Designing a minibinder against AdaA

A tyrosine on a target helix, cradled between two helices of the starting binder, is the landmark of this site. The target comes from AdaA, a bacterial transcriptional activator and DNA repair enzyme, and the binder has 65 residues. Every structure here is predicted, and every verdict on binding is computed from those structures rather than measured.

Target sequence: MKRITIDSLSDQFDIPTSTLKRCFKGVYGTTIHHYLKECRINAAKHLLQESDQSILEIANAVGYENGSKFTSAFKEATGVTPSDYRKV

Starting binder: MSEAELYRRLFRAFETLGELGLPSEEYMERFRRFGEEIARRFGPEEEKEIAERVVRRLRERRRRR

Structure prediction before any mutation:
Amino acid sequence: MKRITIDSLSDQFDIPTSTLKRCFKGVYGTTIHHYLKECRINAAKHLLQESDQSILEIANAVGYENGSKFTSAFKEATGVTPSDYRKV
Amino acid sequence: MSEAELYRRLFRAFETLGELGLPSEEYMERFRRFGEEIARRFGPEEEKEIAERVVRRLRERRRRR
Repeated sequence: MKRITIDSLSDQFDIPTSTLKRCFKGVYGTTIHHYLKECRINAAKHLLQESDQSILEIANAVGYENGSKFTSAFKEATGVTPSDYRKV
Repeated sequence: MSEAELYRRLFRAFETLGELGLPSEEYMERFRRFGEEIARRFGPEEEKEIAERVVRRLRERRRRR
């Protein structure tokens, strides 16, 4: 999965980061950070179903520094832990 | 950089963000409206048509998943 960050978008399209953040929030009512987090969680769902990777391996693959933050973010976004999501 | 150029760059950045995942219906609708606003303010109408096609494509992918 291509890793998109606010900085990478700023560089790619030659838009100042402050302008990109402000305009995104103005148009969409939520932050770019929140949207990117949602994309990472969606990528994790696919890895949980399609691979035997550990929860920590998946967390690292989608860009989280530690499994605790990944698990919290995943549960907040989906309502279940990554371990429970994989059981279904 | 002109206001028109800035808005067109923003449109392309937002298109890239929308194609990364499965965006919400609200995100897709706001993207479509942003394309309409650019076309209204700066013409040509190309951005409006692109936004409509992108939203239709993303909704189809969402239904399959």

Substitutions are always in the binder and are made on the best design so far, initially the starting one.

Problem: A13->W with P23->F: keep or toss, going by predicted binding?

Solution: Toss; predicted binding worsens sharply. Binder A13, in helix 1, rests against target F13, while loop residue P23 grazes target Y35. The variant cannot be placed reliably. Tryptophan may crowd a space that fits alanine, though either substitution could be responsible.

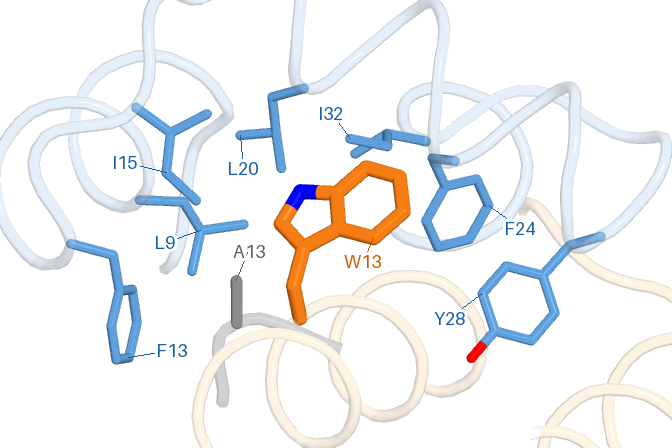
A13->W laid onto the earlier pose, with the old side chain gray, the new one orange, and target residues including L9, F13 and L20 blue. The close-ups each come from a single predicted structure, whose polar contacts are dashed; the description keeps to bonds found in a majority of the models.

Problem: Would F14->M with G18->E make the modelled binding worse or better?

Solution: Much worse. Binder F14, in helix 1, lies against target C23, F24, V27 and Y28, and binder G18 skims target Y35. No dependable complex emerges, perhaps because this hydrophobic patch loses an aromatic partner and gains a charged neighbor.

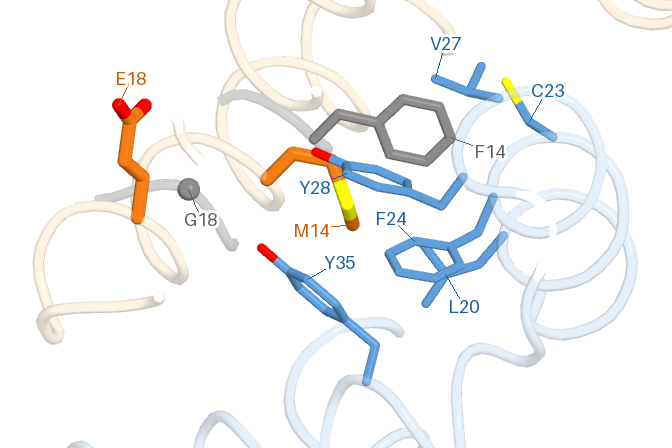
F14->M and G18->E with target F24, V27, Y28 and Y35.

Problem: If L10->H, A13->R, L17->A and L20->F go in, is the predicted complex more or less stable?

Solution: Far less stable, with no trustworthy pose. These helix 1 positions cover a nonpolar strip including target I4, L9, F13, I15 and F24. Polar groups and altered sizes probably spoil that fit.

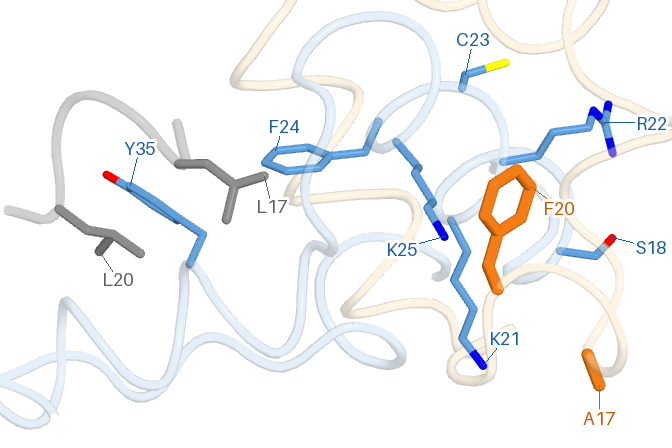
L17->A and L20->F on the earlier pose, with target C23, F24 and Y35.

Problem: Is L10->R with Y27->K predicted to improve on the best design so far?

Solution: No, it is a large step backward. Binder L10 meets target I15, L20 and C23, and binder Y27, in helix 2, meets target Y28 and Y35. The new contacts are uncertain, but burying a charge at position 10 is plausibly costly.

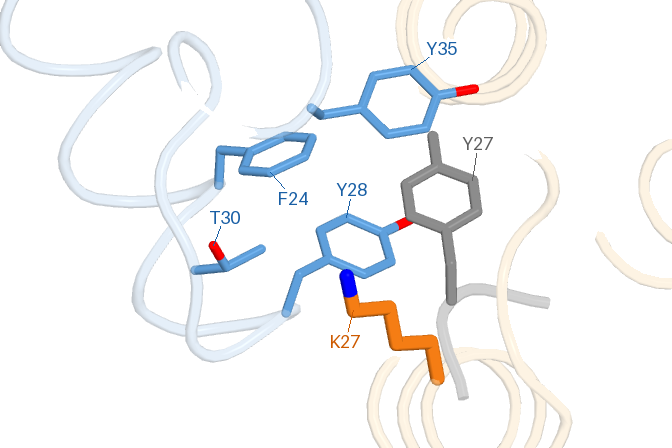
Y27->K on the earlier pose, with target Y28, T30 and Y35.

Problem: Do A13->F, F14->Y, T16->D and Y27->I compromise predicted recognition of the target?

Solution: Yes, severely, and the binder finds no clear seat. The original residues engage target L9 and the rings of target F13, F24, Y28 and Y35. Bulk at position 13 or charge at 16 may be at fault.

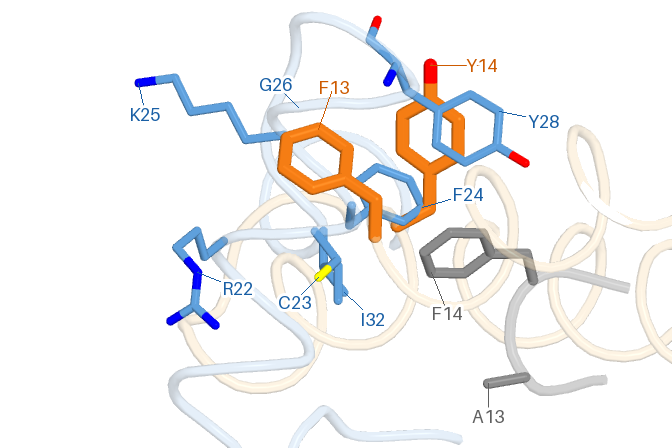
F14->Y and A13->F on the earlier pose, with target C23, F24 and Y28.

Problem: F31->R with F34->L: keep or toss, on the predictions?

Solution: Toss; computed binding falls steeply. In helix 2, binder F31 covers target Y28 and binder F34 covers target V27. Without these rings the placement is unreliable, suggesting that one or both help shield this patch.

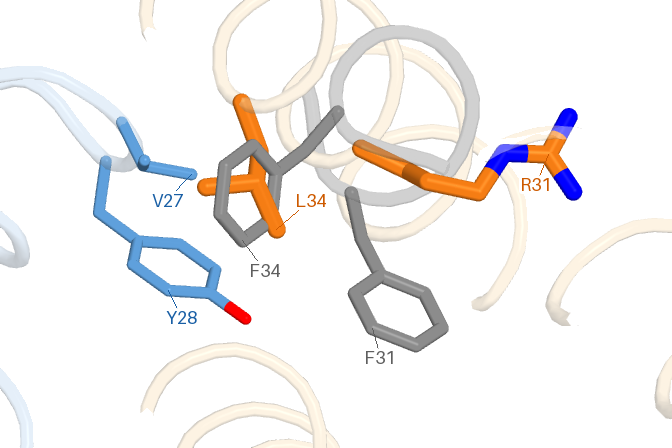
F34->L and F31->R with target V27 and Y28.

Problem: Would L6->E, L10->F, P23->D and R30->V make expected binding worse or better?

Solution: Far worse, with no credible arrangement. Binder L6 touches target T19, and binder R30 hydrogen-bonds to the backbone of target V27. A valine side chain cannot supply that bond, though the new charges or the ring at position 10 could matter as much.

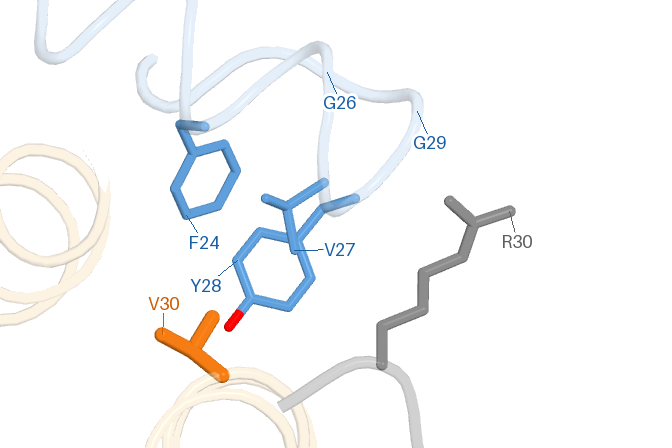
R30->V on the earlier pose, with target V27 and Y28.

Problem: With L17->A and G18->A, is the modelled complex more or less stable?

Solution: Much less stable, and its geometry is unresolved. Binder L17 nestles among target L9, F24 and Y35. Alanine likely leaves a hollow there, although the substitution next door may contribute.

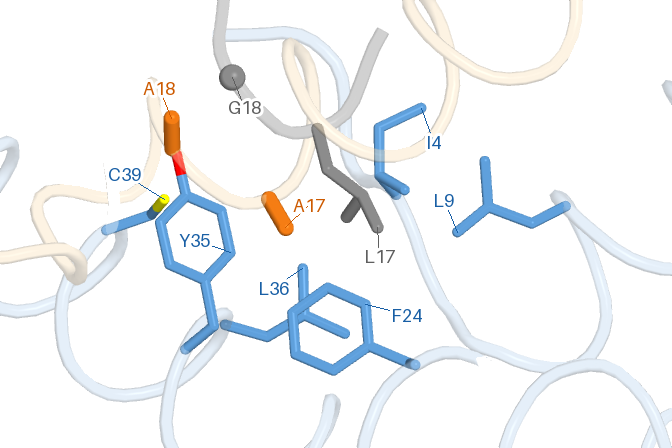
L17->A and G18->A on the earlier pose, with target L9, F24 and Y35.

Problem: Is G18->M with E47->P predicted to be an improvement?

Solution: Yes, an improvement. Where glycine only skims target Y35, binder M18 lies against target Y28 and Y35, and its flexible, sulfur-bearing chain plausibly suits those rings. Binder L20 also gains target M1, while binder R30 loses its packing against target V27. Position 47, in helix 3, makes no lasting contact before or after, so its share is unknown. Both substitutions carry forward.

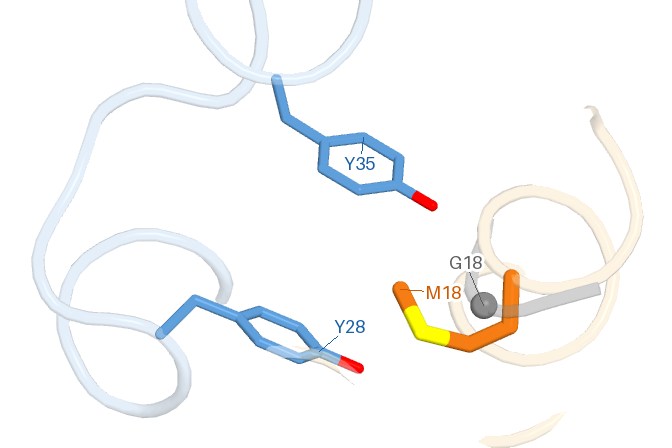
G18->M with target Y28 and Y35.

Problem: Do L10->Y, L20->D, Y27->V and R65->K compromise modelled recognition?

Solution: Yes, badly, leaving no reliable pose. Binder L20 sits against target M1 and I4, probably a poor setting for aspartate. Valine also cannot keep the hydrogen bond from binder Y27 to target E38, and tyrosine may crowd position 10. Binder R65 is only marginally in contact.

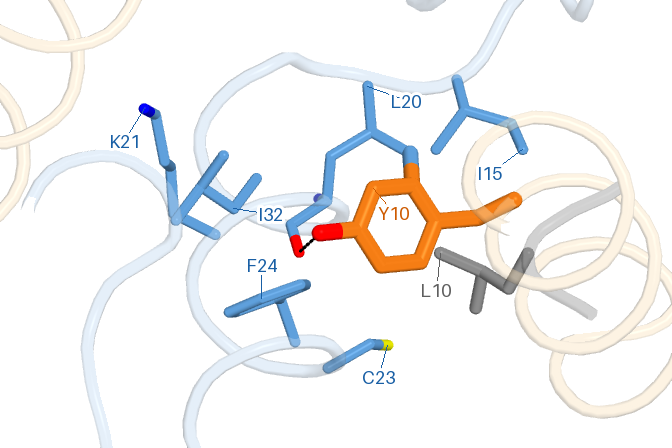
L10->Y with target I15, L20 and C23.

Problem: A13->T, T16->V, Y27->R and G35->A: keep or toss, going by predicted binding?

Solution: Keep; predicted binding improves greatly. Binder T13 reaches target L9 and L20 as well as F13, apparently filling space that alanine leaves open. Binder R27 still lies along target Y28 and Y35, but adds a hydrogen bond to target T30 and meets target E38 through a salt bridge. Arginine seems apt here, offering a long stem to the rings and a positive tip to the acid. Binder V16 touches target F13 where threonine touches target L9, and binder position 35 stays off the interface. No substitution can claim sole credit, and all four carry forward.

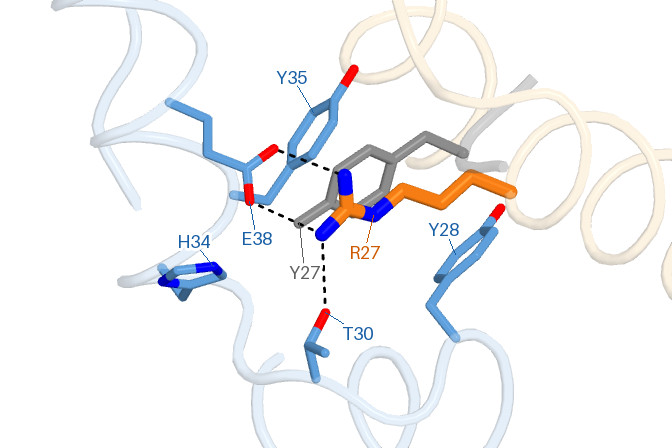
Y27->R with target Y28, T30, Y35 and E38.

Problem: Would L10->M, F14->N, G21->S and R30->M make computed binding worse or better?

Solution: Much worse, with no convincing complex. Likely causes are the loss of the binder F14 ring from target F24, V27 and Y28, and of the hydrogen bond from binder R30 to target V27. Effects at positions 10 and 21 cannot be separated out.

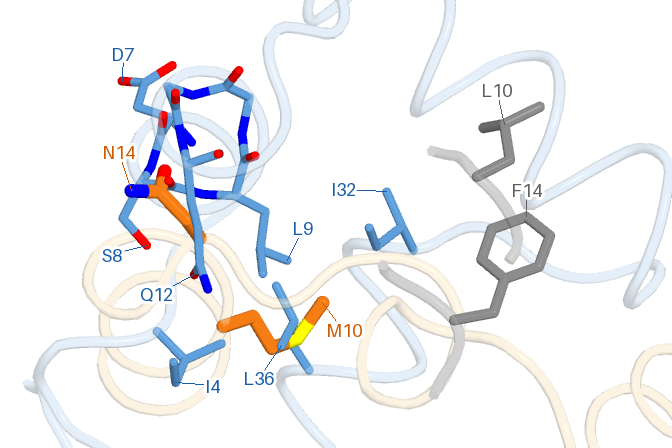
F14->N and L10->M on the earlier pose, with target I4, L9 and I32.

Problem: If T13->A and K48->S go in, is the predicted complex more or less stable?

Solution: Far less stable. Binder A13 keeps target F13 but releases target L9 and L20. Binder V16 and L10, respectively, pick these up, apparently without making good the loss. Position 48, in helix 3, has no regular contact but could act indirectly.

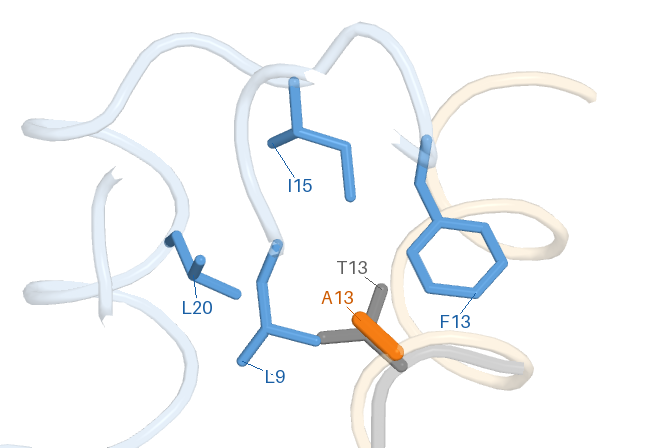
T13->A with target L9, F13 and L20.

Problem: Is the design with T13->A, M18->D, R27->Y and P47->E predicted to be an improvement?

Solution: No, a major step backward. Binder position 13 again loses reach, and D18 gives up target Y28 and only brushes target Y35. Binder Y27 hydrogen-bonds to target E38 but forms no salt bridge. Each loss may contribute, while position 47 remains out of contact.

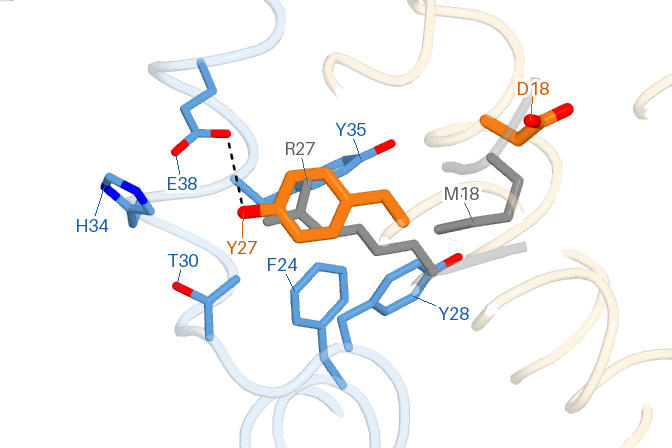
R27->Y and M18->D with target Y28, Y35 and E38.

Problem: Does E15->A with K48->S compromise predicted recognition?

Solution: Yes, heavily. Neither position engages the target consistently before or after, and binder L10 even gains target L20. The contacts do not explain this result. It also cautions against blaming T13->A alone for the earlier design containing K48->S.

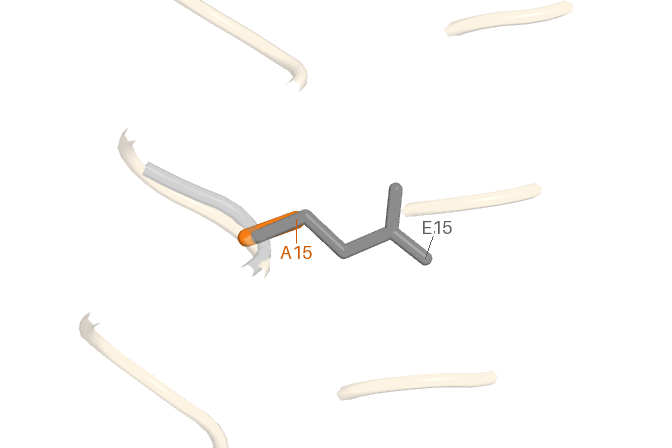
E15->A, with no target residue near enough to draw.

Problem: R27->L with R30->N: keep or toss, on the predictions?

Solution: Toss; modelled binding worsens greatly. Binder N30 preserves arginine's contacts, including the bond to the backbone of target V27. Binder L27 still touches target Y28 and Y35 but loses the polar links to target T30 and E38, making position 27 the likelier cause.

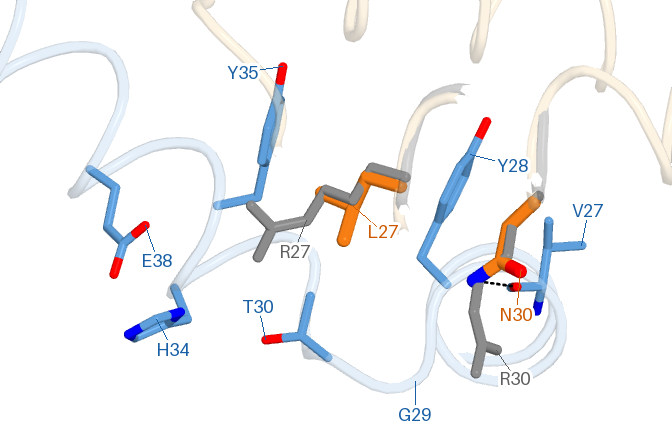
R27->L and R30->N with target V27, Y28, T30 and E38.

Problem: Would L6->F with F34->A make predicted binding worse or better?

Solution: Far worse. Binder F6 still meets target T19, and binder A34 still meets target V27, though alanine offers less surface. Hydrogen bonds vanish from binder R9 to the backbone of target D14 and from binder R27 to target T30, suggesting a shifted fit.

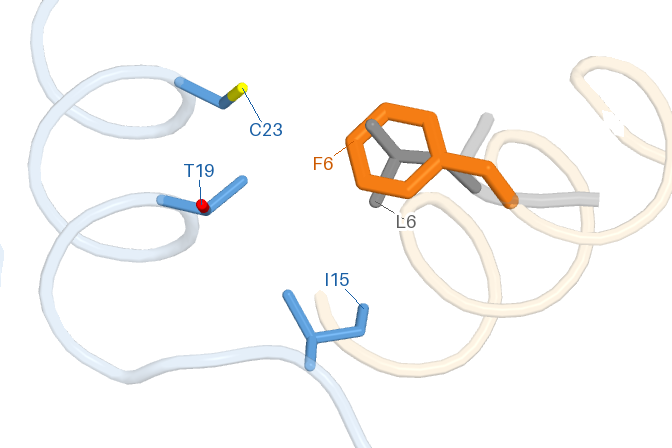
L6->F with target I15, T19 and C23.

Problem: With L10->M and L17->V, is the computed complex more or less stable?

Solution: Much less stable. Binder M10 adds target L20, but V17 loses target I32 and L36 and the backbone hydrogen bond to target Y35. Binder R27 also lets go of target T30. Valine is probably too short for this pocket, in line with the designs carrying alanine there.

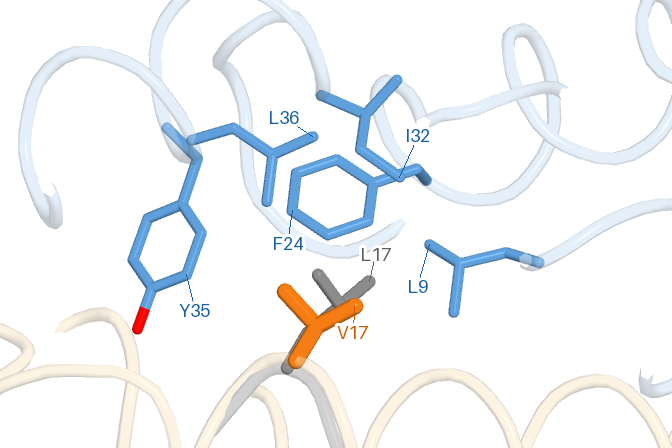
L17->V with target L9, F24, I32, Y35 and L36.

Problem: Is T13->A with M28->I predicted to improve on the best design so far?

Solution: No, a step backward. Binder position 13 again loses target L9 and L20, which binder V16 and L10 take up. Position 28, in helix 2, makes no sustained contact. Seeing a decline without K48->S supports a role for threonine, without isolating it.

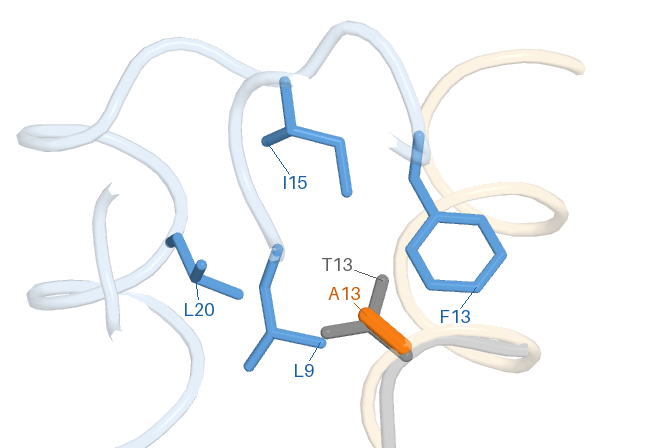
T13->A with target L9, F13, I15 and L20.

The best design overall carries A13->T, T16->V, G18->M, Y27->R, G35->A and E47->P. Its interface is confidently modelled, and it is predicted to bind far better than the start.

Final binder: MSEAELYRRLFRTFEVLMELGLPSEERMERFRRFAEEIARRFGPEEPKEIAERVVRRLRERRRRR

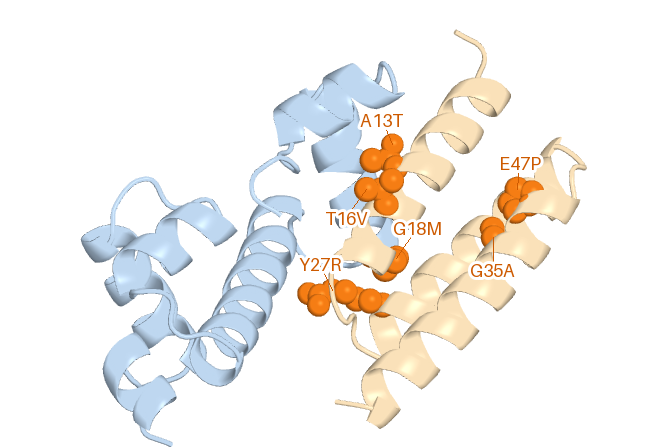
The whole final complex, with the target pale blue, the binder pale orange, and side chains that differ from the start as orange spheres.

The predictions favor a binder whose first helix presents a closely fitted, mostly hydrophobic face. That means leucine at 10 against target I15 and C23, phenylalanine at 14 against target F24, V27 and Y28, leucine at 17 reaching target I32 and L36, and leucine at 20 against target M1, I4 and C39. Compact threonine at 13 and valine at 16 suit the surroundings of target F13, while methionine at 18 spans target Y28 and Y35.

On helix 2, they favor arginine at 27 for target T30 and E38, and phenylalanines at 31 and 34 over target Y28 and V27. Binder R9 and R30 add polar links to target D14 and the backbone of target V27. They disfavor charges on the hydrophobic face, bulky residues or a return to alanine at 13, shorter side chains at 17, and loss of the arginine at 27. Because every design combines substitutions, each of these preferences remains an inference.